Q: What chemical problem does this site pose?

A: The target, a DUF1349 domain-containing protein from Spirochaetota, presents hydrophobic strand residues beside loops bearing both charges. A binder must cover the greasy patches without leaving polar groups buried and unpaired. All structures and binding outcomes here come from computation, not measurement.

Q: The target sequence is MKRIQLKEFTFLVPPADVSRDWRSLVLTTRPLAELPDAPMLCAISGEPFSFEIRLSIPPSGYVGLCAYHIDTVFASVGVNKDSIRVFSTIRGYRSTATYPFSTRQDTLKWNMKWDRKRTMIGFQREEDDSVSWIGTFELPGTTASISFGPCFVSDGEAYQATCEELRFTASG

The starting 79-residue minibinder is SEEEEPRENYRERIEKLKKSADNIDELLSELEKLFAFMEDNLGVVSDDMNQVYLIRNLSRAAKKRDEDGIREILEAIPV

Structure prediction before any mutation:
Amino acid sequence: MKRIQLKEFTFLVPPADVSRDWRSLVLTTRPLAELPDAPMLCAISGEPFSFEIRLSIPPSGYVGLCAYHIDTVFASVGVNKDSIRVFSTIRGYRSTATYPFSTRQDTLKWNMKWDRKRTMIGFQREEDDSVSWIGTFELPGTTASISFGPCFVSDGEAYQATCEELRFTASG
Amino acid sequence: SEEEEPRENYRERIEKLKKSADNIDELLSELEKLFAFMEDNLGVVSDDMNQVYLIRNLSRAAKKRDEDGIREILEAIPV
């Protein structure tokens, strides 16, 4: 069973600063940075998988998960204290949707599943620990692998973000 | 193999980037064509995502007209 640890993630787009230990990562984001130019921490999987990670909730902008192929084909879901954003680009056609969101938590347990065609992104609900699947994306064609991981968008000043409690399970 | 011809086409397009290294405007034009090809052939492209990262970084260096960055990245892309 293949396991992916936090150390196997690399920055496709680096943050302004990063500090890493054996189980967590703390980073400073970049001001005014939007996908695909915002910081993205990525690993690559050639097998279908389930992925979990705990990410901080930013004061503004968006923090969440991204599934990435190229700059014109990717999908993401992110949150701040006031909203959830679903943002994707397929063959250059961008789609953005935002939804009301409110939480007292400082972090969320994020979830992603990939089955070579469909990507699902969501996070664990406060009330019952089940996953609320926020976005489901189908990319063109069947792919051998996918890049995936946390992303950190800012629409203003840089902020500090955290990643911890990573779990990866190949499901194929 | 159904994927053999697109893989060869992908390699040929990458080699054309290397031949365009001395003319940034030509390199940008070839990169635009390569990204269009990659969008239509994600199955082939996804065989090596690290190469995708290099091509992405090459495009960004070319847009900045960073000659040293272009040279370094092109040297890192396998033939």
């Amino acid at each position: 069973m293949k396991r992916i640890q936090l150390k196997e993630f690399t920055f496709l787009v680096p943050p302004a600063d990063v500090s890493r230990d054996w189980r967590s990562l703390v980073l400073t984001t970049r001001p005014l940075a939007e996908l695909p130019d915002a910081p993205m921490l990525c690993a690559i999987s050639g097998e279908p998988f389930s992925f979990e990670i705990r990410l901080s909730i930013p004061p503004s902008g968006y923090v969440g998960l991204c599934a990435y192929h190229i700059d014109t084909v990717f999908a993401s879901v992110g949150v701040n204290k006031d909203s959830i954003r679903v943002f994707s680009t397929i063959r250059g056609y961008r789609s953005t949707a935002t939804y009301p969101f409110s939480t007292r938590q400082d972090t969320l347990k994020w979830n992603m599943k990939w089955d070579r065609k469909r990507t699902m992104i969501g996070f664990q609900r406060e009330e019952d620990d089940s996953v609320s699947w926020i976005g489901t994306f189908e990319l063109p064609g069947t792919t051998a692998s996918i890049s995936f991981g946390p992303c950190f968008v800012s629409d203003g000043e840089a902020y500090q973000a955290t990643c911890e409690e990573l779990r990866f399970t190949a499901s194929g | 193999s159904e994927e053999e011809e697109p893989r060869e086409n992908y390699r040929e397009r990458i080699e054309k980037l290397k031949k365009s290294a001395d003319n940034i405007d030509e390199l940008l034009s070839e990169l635009e064509k390569l990204f269009a090809f990659m969008e239509d052939n994600l199955g082939v492209v996804s065989d090596d995502m690290n190469q995708v990262y290099l091509i992405r970084n090459l495009s960004r260096a070319a847009k900045k007209r960073d000659e040293d960055g272009i040279r370094e990245i092109l040297e890192a892309i396998p033939v």

How do they meet?

A: Binder helix 2 reaches the target's Ile70 and Arg91, helix 3 meets Ile70, Val73 and the loop around Ala144, and helix 4 lies against Leu12, Tyr68, Asp37 and Asp71. Each step mutates the binder and is compared with the parent, the best design so far.

Q: What do R11K, S20A and V52I do?

A: The variant is expected to be a weaker binder, so the parent stays. Positions 11 and 20, in helix 1, make no lasting contact. Ile52, in helix 4, reaches the target's Tyr68, but the pose shifts and binder Leu42 leaves target Ile70's neighbors Val73 and Pro140. No single mutation can be blamed.

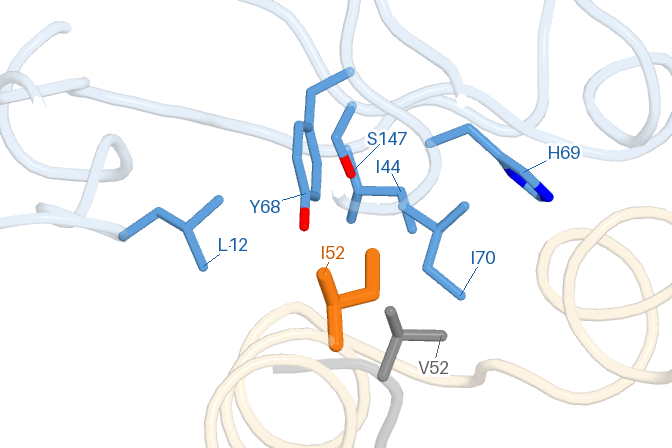
V52I near target Tyr68, His69 and Ile70, with the old side chain gray, the new one orange and target residues blue. These views use one predicted model apiece and draw its polar contacts as dashes; the text counts only contacts that most of the models share.

Q: And L42S, Y53F and N57Q?

A: Expect a much weaker binder, with no reliable pose. Ser42 gives up the leucine that covered target Ile70, Val73 and Pro140, while Phe53 lacks the hydroxyl that bonded to target Ser147. Either loss could matter; Asn57 had no steady partner.

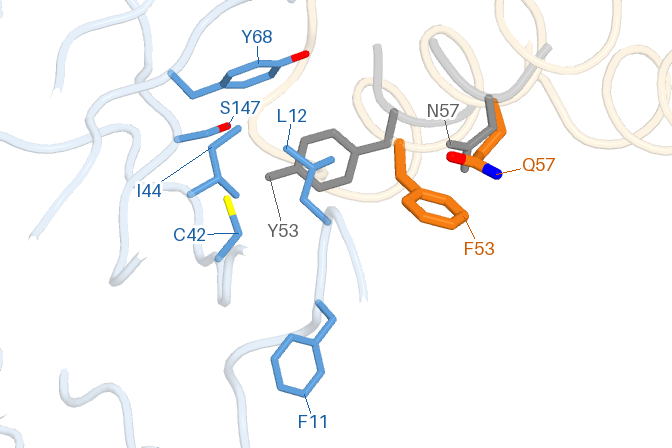
Y53F and N57Q with target Leu12, Tyr68 and Ser147.

Q: What about F35Y, G43A and S46T?

A: This is expected to be a stronger binder, and it becomes the parent. Tyr35, in helix 2, rests on target Ile70, where phenylalanine made no steady contact. In helix 3, Thr46 adds packing against target His69 and keeps the backbone hydrogen bond to Ser145, though the bond to Ala144 goes. Ala43 only grazes target Thr143. The added packing may explain the shared gain.

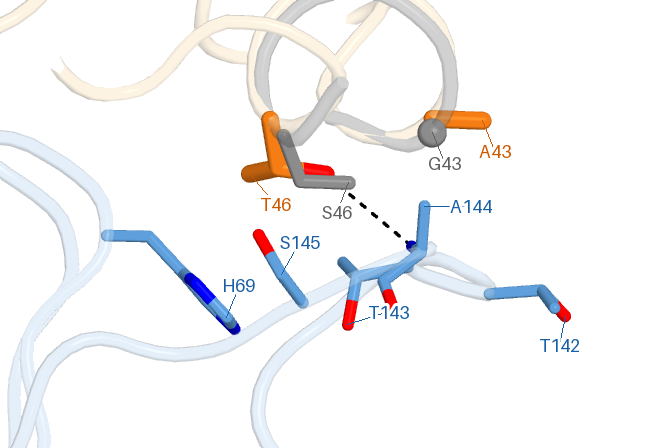
S46T and G43A with target His69, Thr143, Ala144 and Ser145.

Q: How do E39Y, L42I and R56P fare?

A: They are predicted to make a far weaker binder, with no dependable placement. Proline removes Arg56's salt bridges to target Asp37 and Asp71 and probably distorts helix 4. The other mutations reshape the surface facing target Ile70.

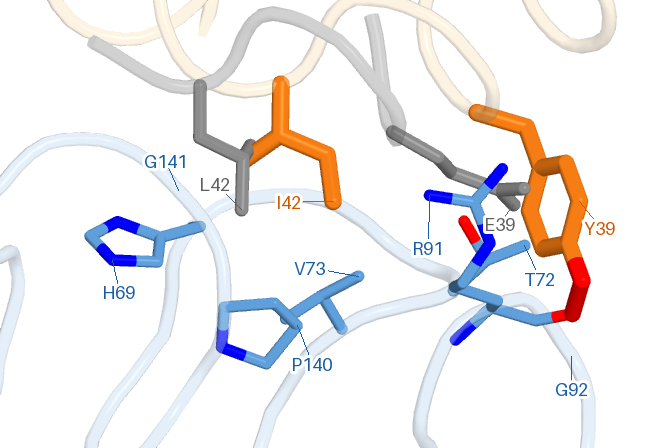
L42I and E39Y with target His69, Val73 and Arg91.

Q: Y35E, D40L and R56F?

A: A much weaker binder is expected, and its pose is uncertain. Glu35 puts charge where a ring met target Ile70. Leu40, in helix 2, cannot keep the salt bridge to target Arg91, nor Phe56 those to the aspartates.

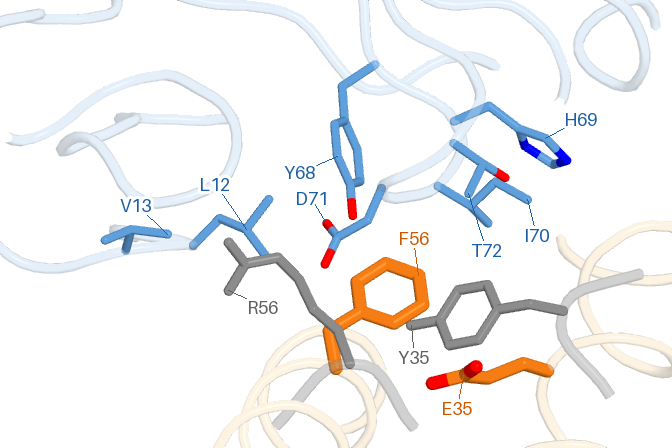
R56F and Y35E with target Leu12, Ile70 and Asp71.

Q: What does E39A do alone?

A: It yields what should be a stronger binder, and is carried forward. Glu39, in helix 2, lay against target Ile70 and Arg91 and hydrogen-bonded to Thr72; alanine merely brushes this area, while binder Val52 now settles on Ile70. Perhaps burying a carboxylate beside a hydrophobic patch cost more than the bond repaid.

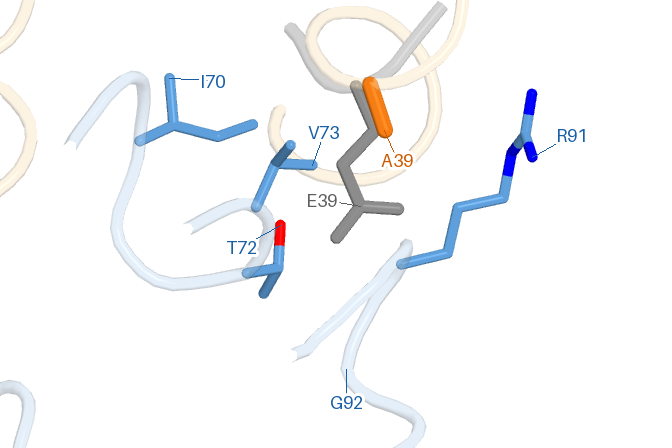
E39A with target Ile70, Thr72, Val73 and Arg91.

Q: And A39L, D47G and R56Y?

A: The prediction is a far weaker binder without a clear pose. Tyr56 lacks the charge that paired with the target's aspartates, Leu39 adds bulk near Arg91, and Gly47 may loosen helix 3.

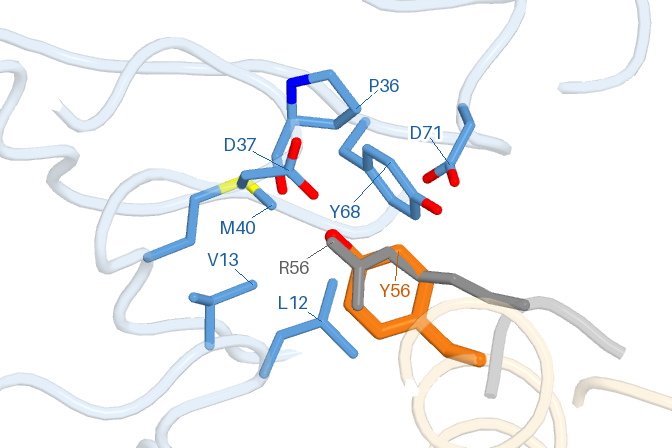
R56Y with target Leu12, Pro36, Asp37 and Asp71.

Q: What follows from Y35D, V52L and R60N?

A: This should be a much weaker binder, and no pose is trustworthy. Asp35 replaces a ring touching target Ile70 and Asp71, possibly repelling the latter. Leu52 alters another Ile70 contact, and Asn60, in helix 4, cannot form a salt bridge with target Asp37.

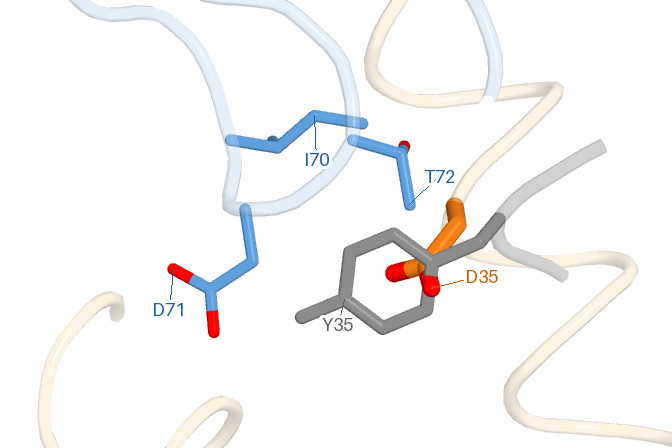
Y35D with target Ile70, Asp71 and Thr72.

Q: How about A39W, D47L and R60N?

A: A far weaker binder is predicted, lacking a settled pose. Trp39 may crowd the space near target Val73 and Arg91, and Asn60 forfeits the charge pair with Asp37. Asp47 had only skimmed target Ala144.

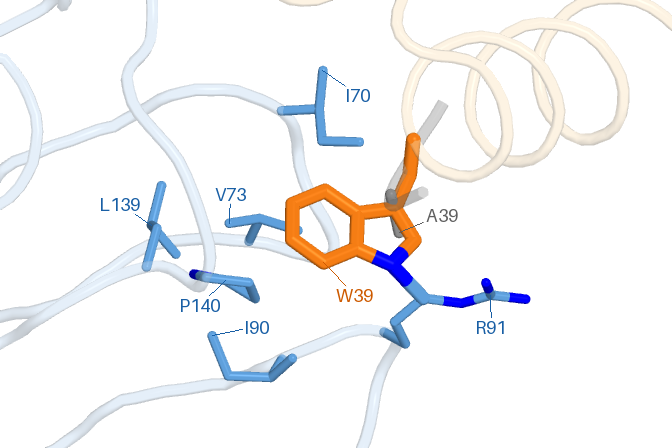
A39W with target Ile70, Val73, Arg91 and Leu139.

Q: What do E15R, D47K and V52I give?

A: They give a new parent, expected to be a stronger binder. Lys47 lies against target Ala144, plausibly helped by its longer hydrocarbon stem. Ile52 keeps valine's contact with target Ile70, and Arg15, in helix 1, has no steady partner. V52I also appeared in the first step, so its own effect is unresolved.

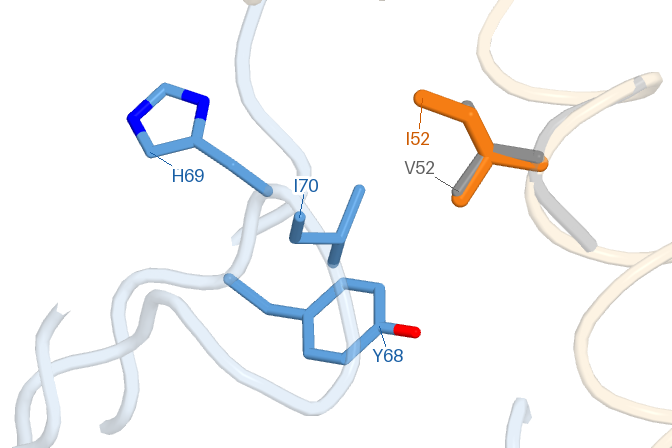
V52I with target Tyr68, His69 and Ile70.

Q: And L42K, I52H and R56I?

A: Expect a far weaker binder that finds no convincing pose. Two hydrophobic side chains on target Ile70 turn polar, while the arginine serving Asp37 and Asp71 turns hydrophobic, a likely mismatch in both places.

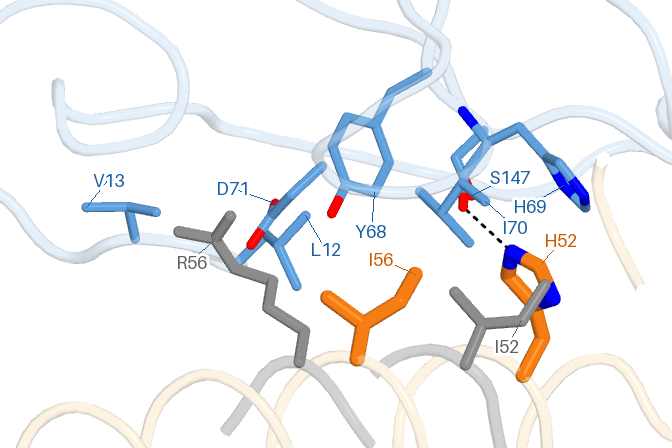
R56I and I52H with target Leu12, Ile70 and Asp71.

Q: What about R56M by itself?

A: That alone is expected to make a much weaker binder, with no reliable pose. Methionine could mimic arginine's stem against target Leu12, but not its salt bridges or its hydrogen bond to the backbone of target Pro36. This suggests the polar tip matters.

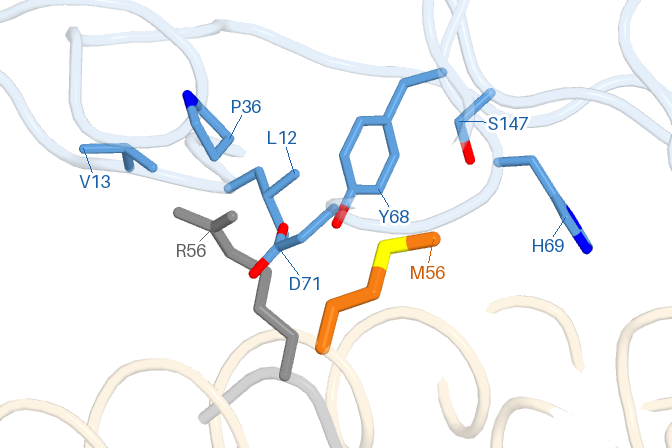
R56M with target Leu12, Pro36 and Asp71.

Q: How do A39W, L42I and K47W fare?

A: A much weaker binder is the prediction. Trp39 spreads across target Ile70, Val73, Arg91 and Leu139, but the pose moves. Ile42 leaves Ile70 and Val73 for target His69, Trp47 makes only glancing contact, and binder Asp40 loses its salt bridge to Arg91. The new packing seems to displace better contacts.

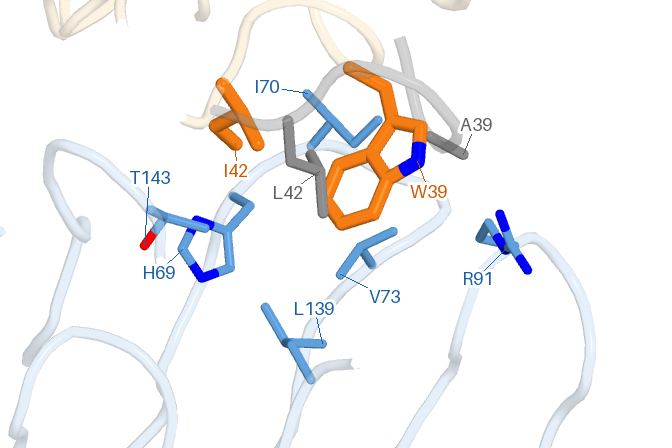
L42I and A39W with target Ile70, Val73, Arg91 and Leu139.

Q: And L42F alone?

A: It is expected to be a far weaker binder, and its placement is uncertain. Leucine fits among target Ile70, Val73 and Thr143. Phenylalanine is hydrophobic too, so size or shape is the likely problem.

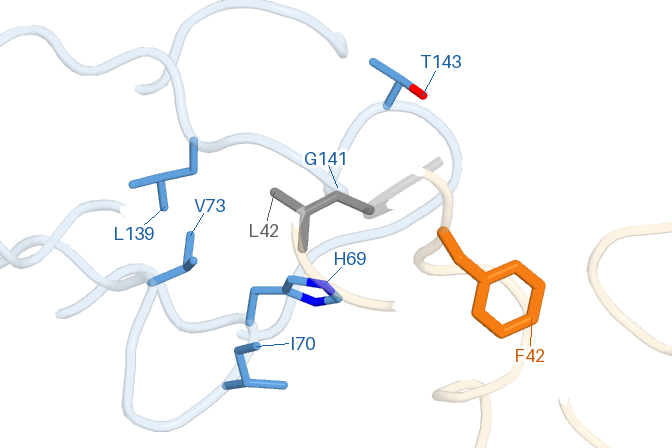
L42F with target Ile70, Val73 and Thr143.

Q: What comes of L42H, T46Q and R56N?

A: The result should be a much weaker binder, with no credible pose. His42 brings a polar ring to the hydrophobic patch. Gln46 replaces a compact threonine that in this parent bonds to target Ala144 and Ser145, and Asn56 is probably too short to replace arginine's contacts.

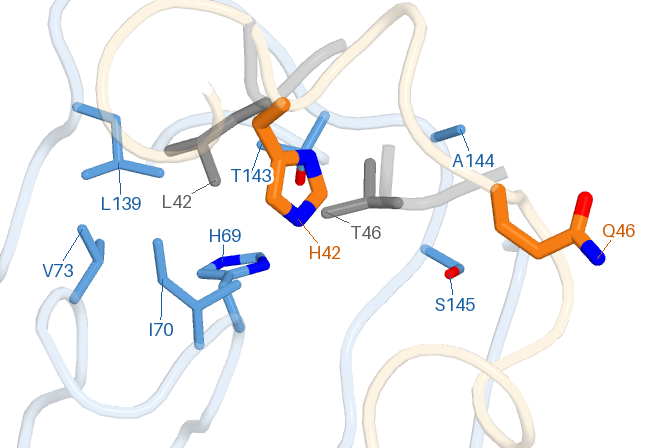
L42H and T46Q overlaid on the parent's pose, with target Ile70, Val73, Ala144 and Ser145.

Q: What about R13Y, I52V and R56H?

A: This is expected to be an about equally strong binder, so the parent stays. His56 touches target Leu12, Val13 and Pro36 and hydrogen-bonds to Asp71, which may offset the lost salt bridges, including binder Arg60's. Binder Tyr35 also bonds to Asp71. Val52 meets target Tyr68 and Ile70, while Tyr13, in helix 1, makes no lasting contact.

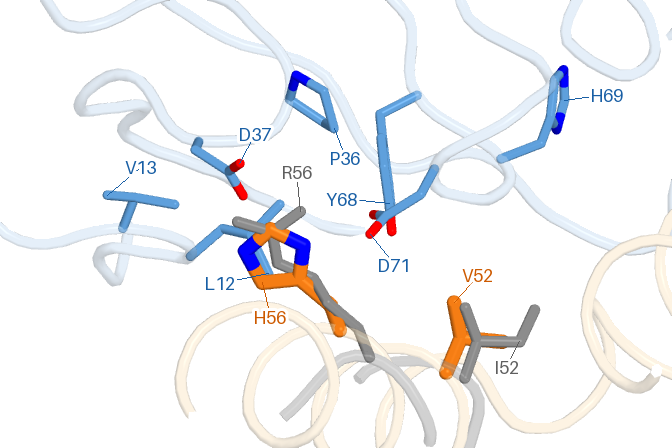
R56H and I52V with target Leu12, Val13, Pro36 and Asp71.

Q: And D40N, M49N and I52L?

A: A far weaker binder is expected, with no secure pose. Asn40 loses the charge facing target Arg91. Asn49, in helix 4, is shorter and more polar than the methionine spanning target Ile44, Tyr68 and His69, and Leu52 changes the shape against Ile70. Their separate effects are unknown.

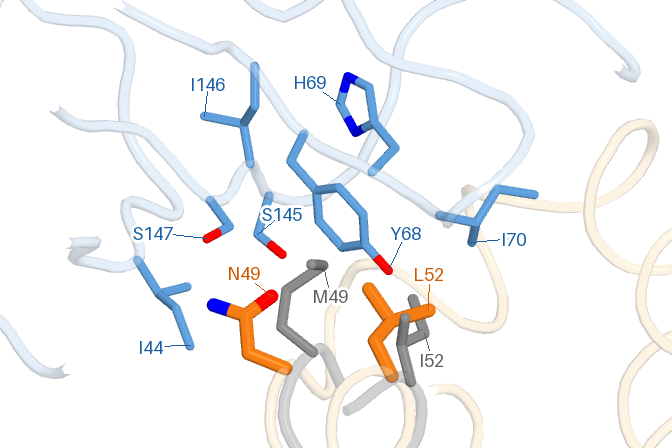
M49N and I52L overlaid on the parent's pose, with target Ile44, Tyr68, His69 and Ile70.

Q: Which design is best overall?

A: The one carrying E15R, F35Y, E39A, G43A, S46T, D47K and V52I. It has a confidently modelled interface and is expected to be a much stronger binder than the start.

Its sequence is SEEEEPRENYRERIRKLKKSADNIDELLSELEKLYAFMADNLAVVTKDMNQIYLIRNLSRAAKKRDEDGIREILEAIPV

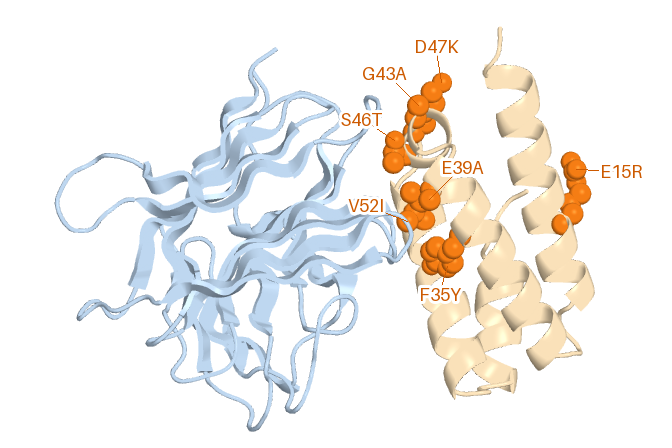
The final complex, with the target pale blue, the binder pale orange and side chains that differ from the start as orange spheres.

Q: What does this target want from a binder?

A: The predictions favor hydrophobic cover for target Ile70 from binder Tyr35, Met38, Leu42 and isoleucine or valine at 52, with a small residue at 39. They favor Arg56 facing the target's aspartates, though histidine is tolerated in one combination.

Less directly tested, the best design uses binder Thr46 and Lys47 against the target's Ala144 loop, Met49 against Ile44 and Tyr68, and Tyr53 against Leu12 and Ser147. Binder Asp40 pairs with target Arg91, and binder Arg60 with target Asp37.

The clearest things to avoid are phenylalanine at 42 and a purely hydrophobic side chain at 56. Bulk at 39, acids at 35 and polar residues at 42 or 49 also look unfavorable, though only alongside other mutations.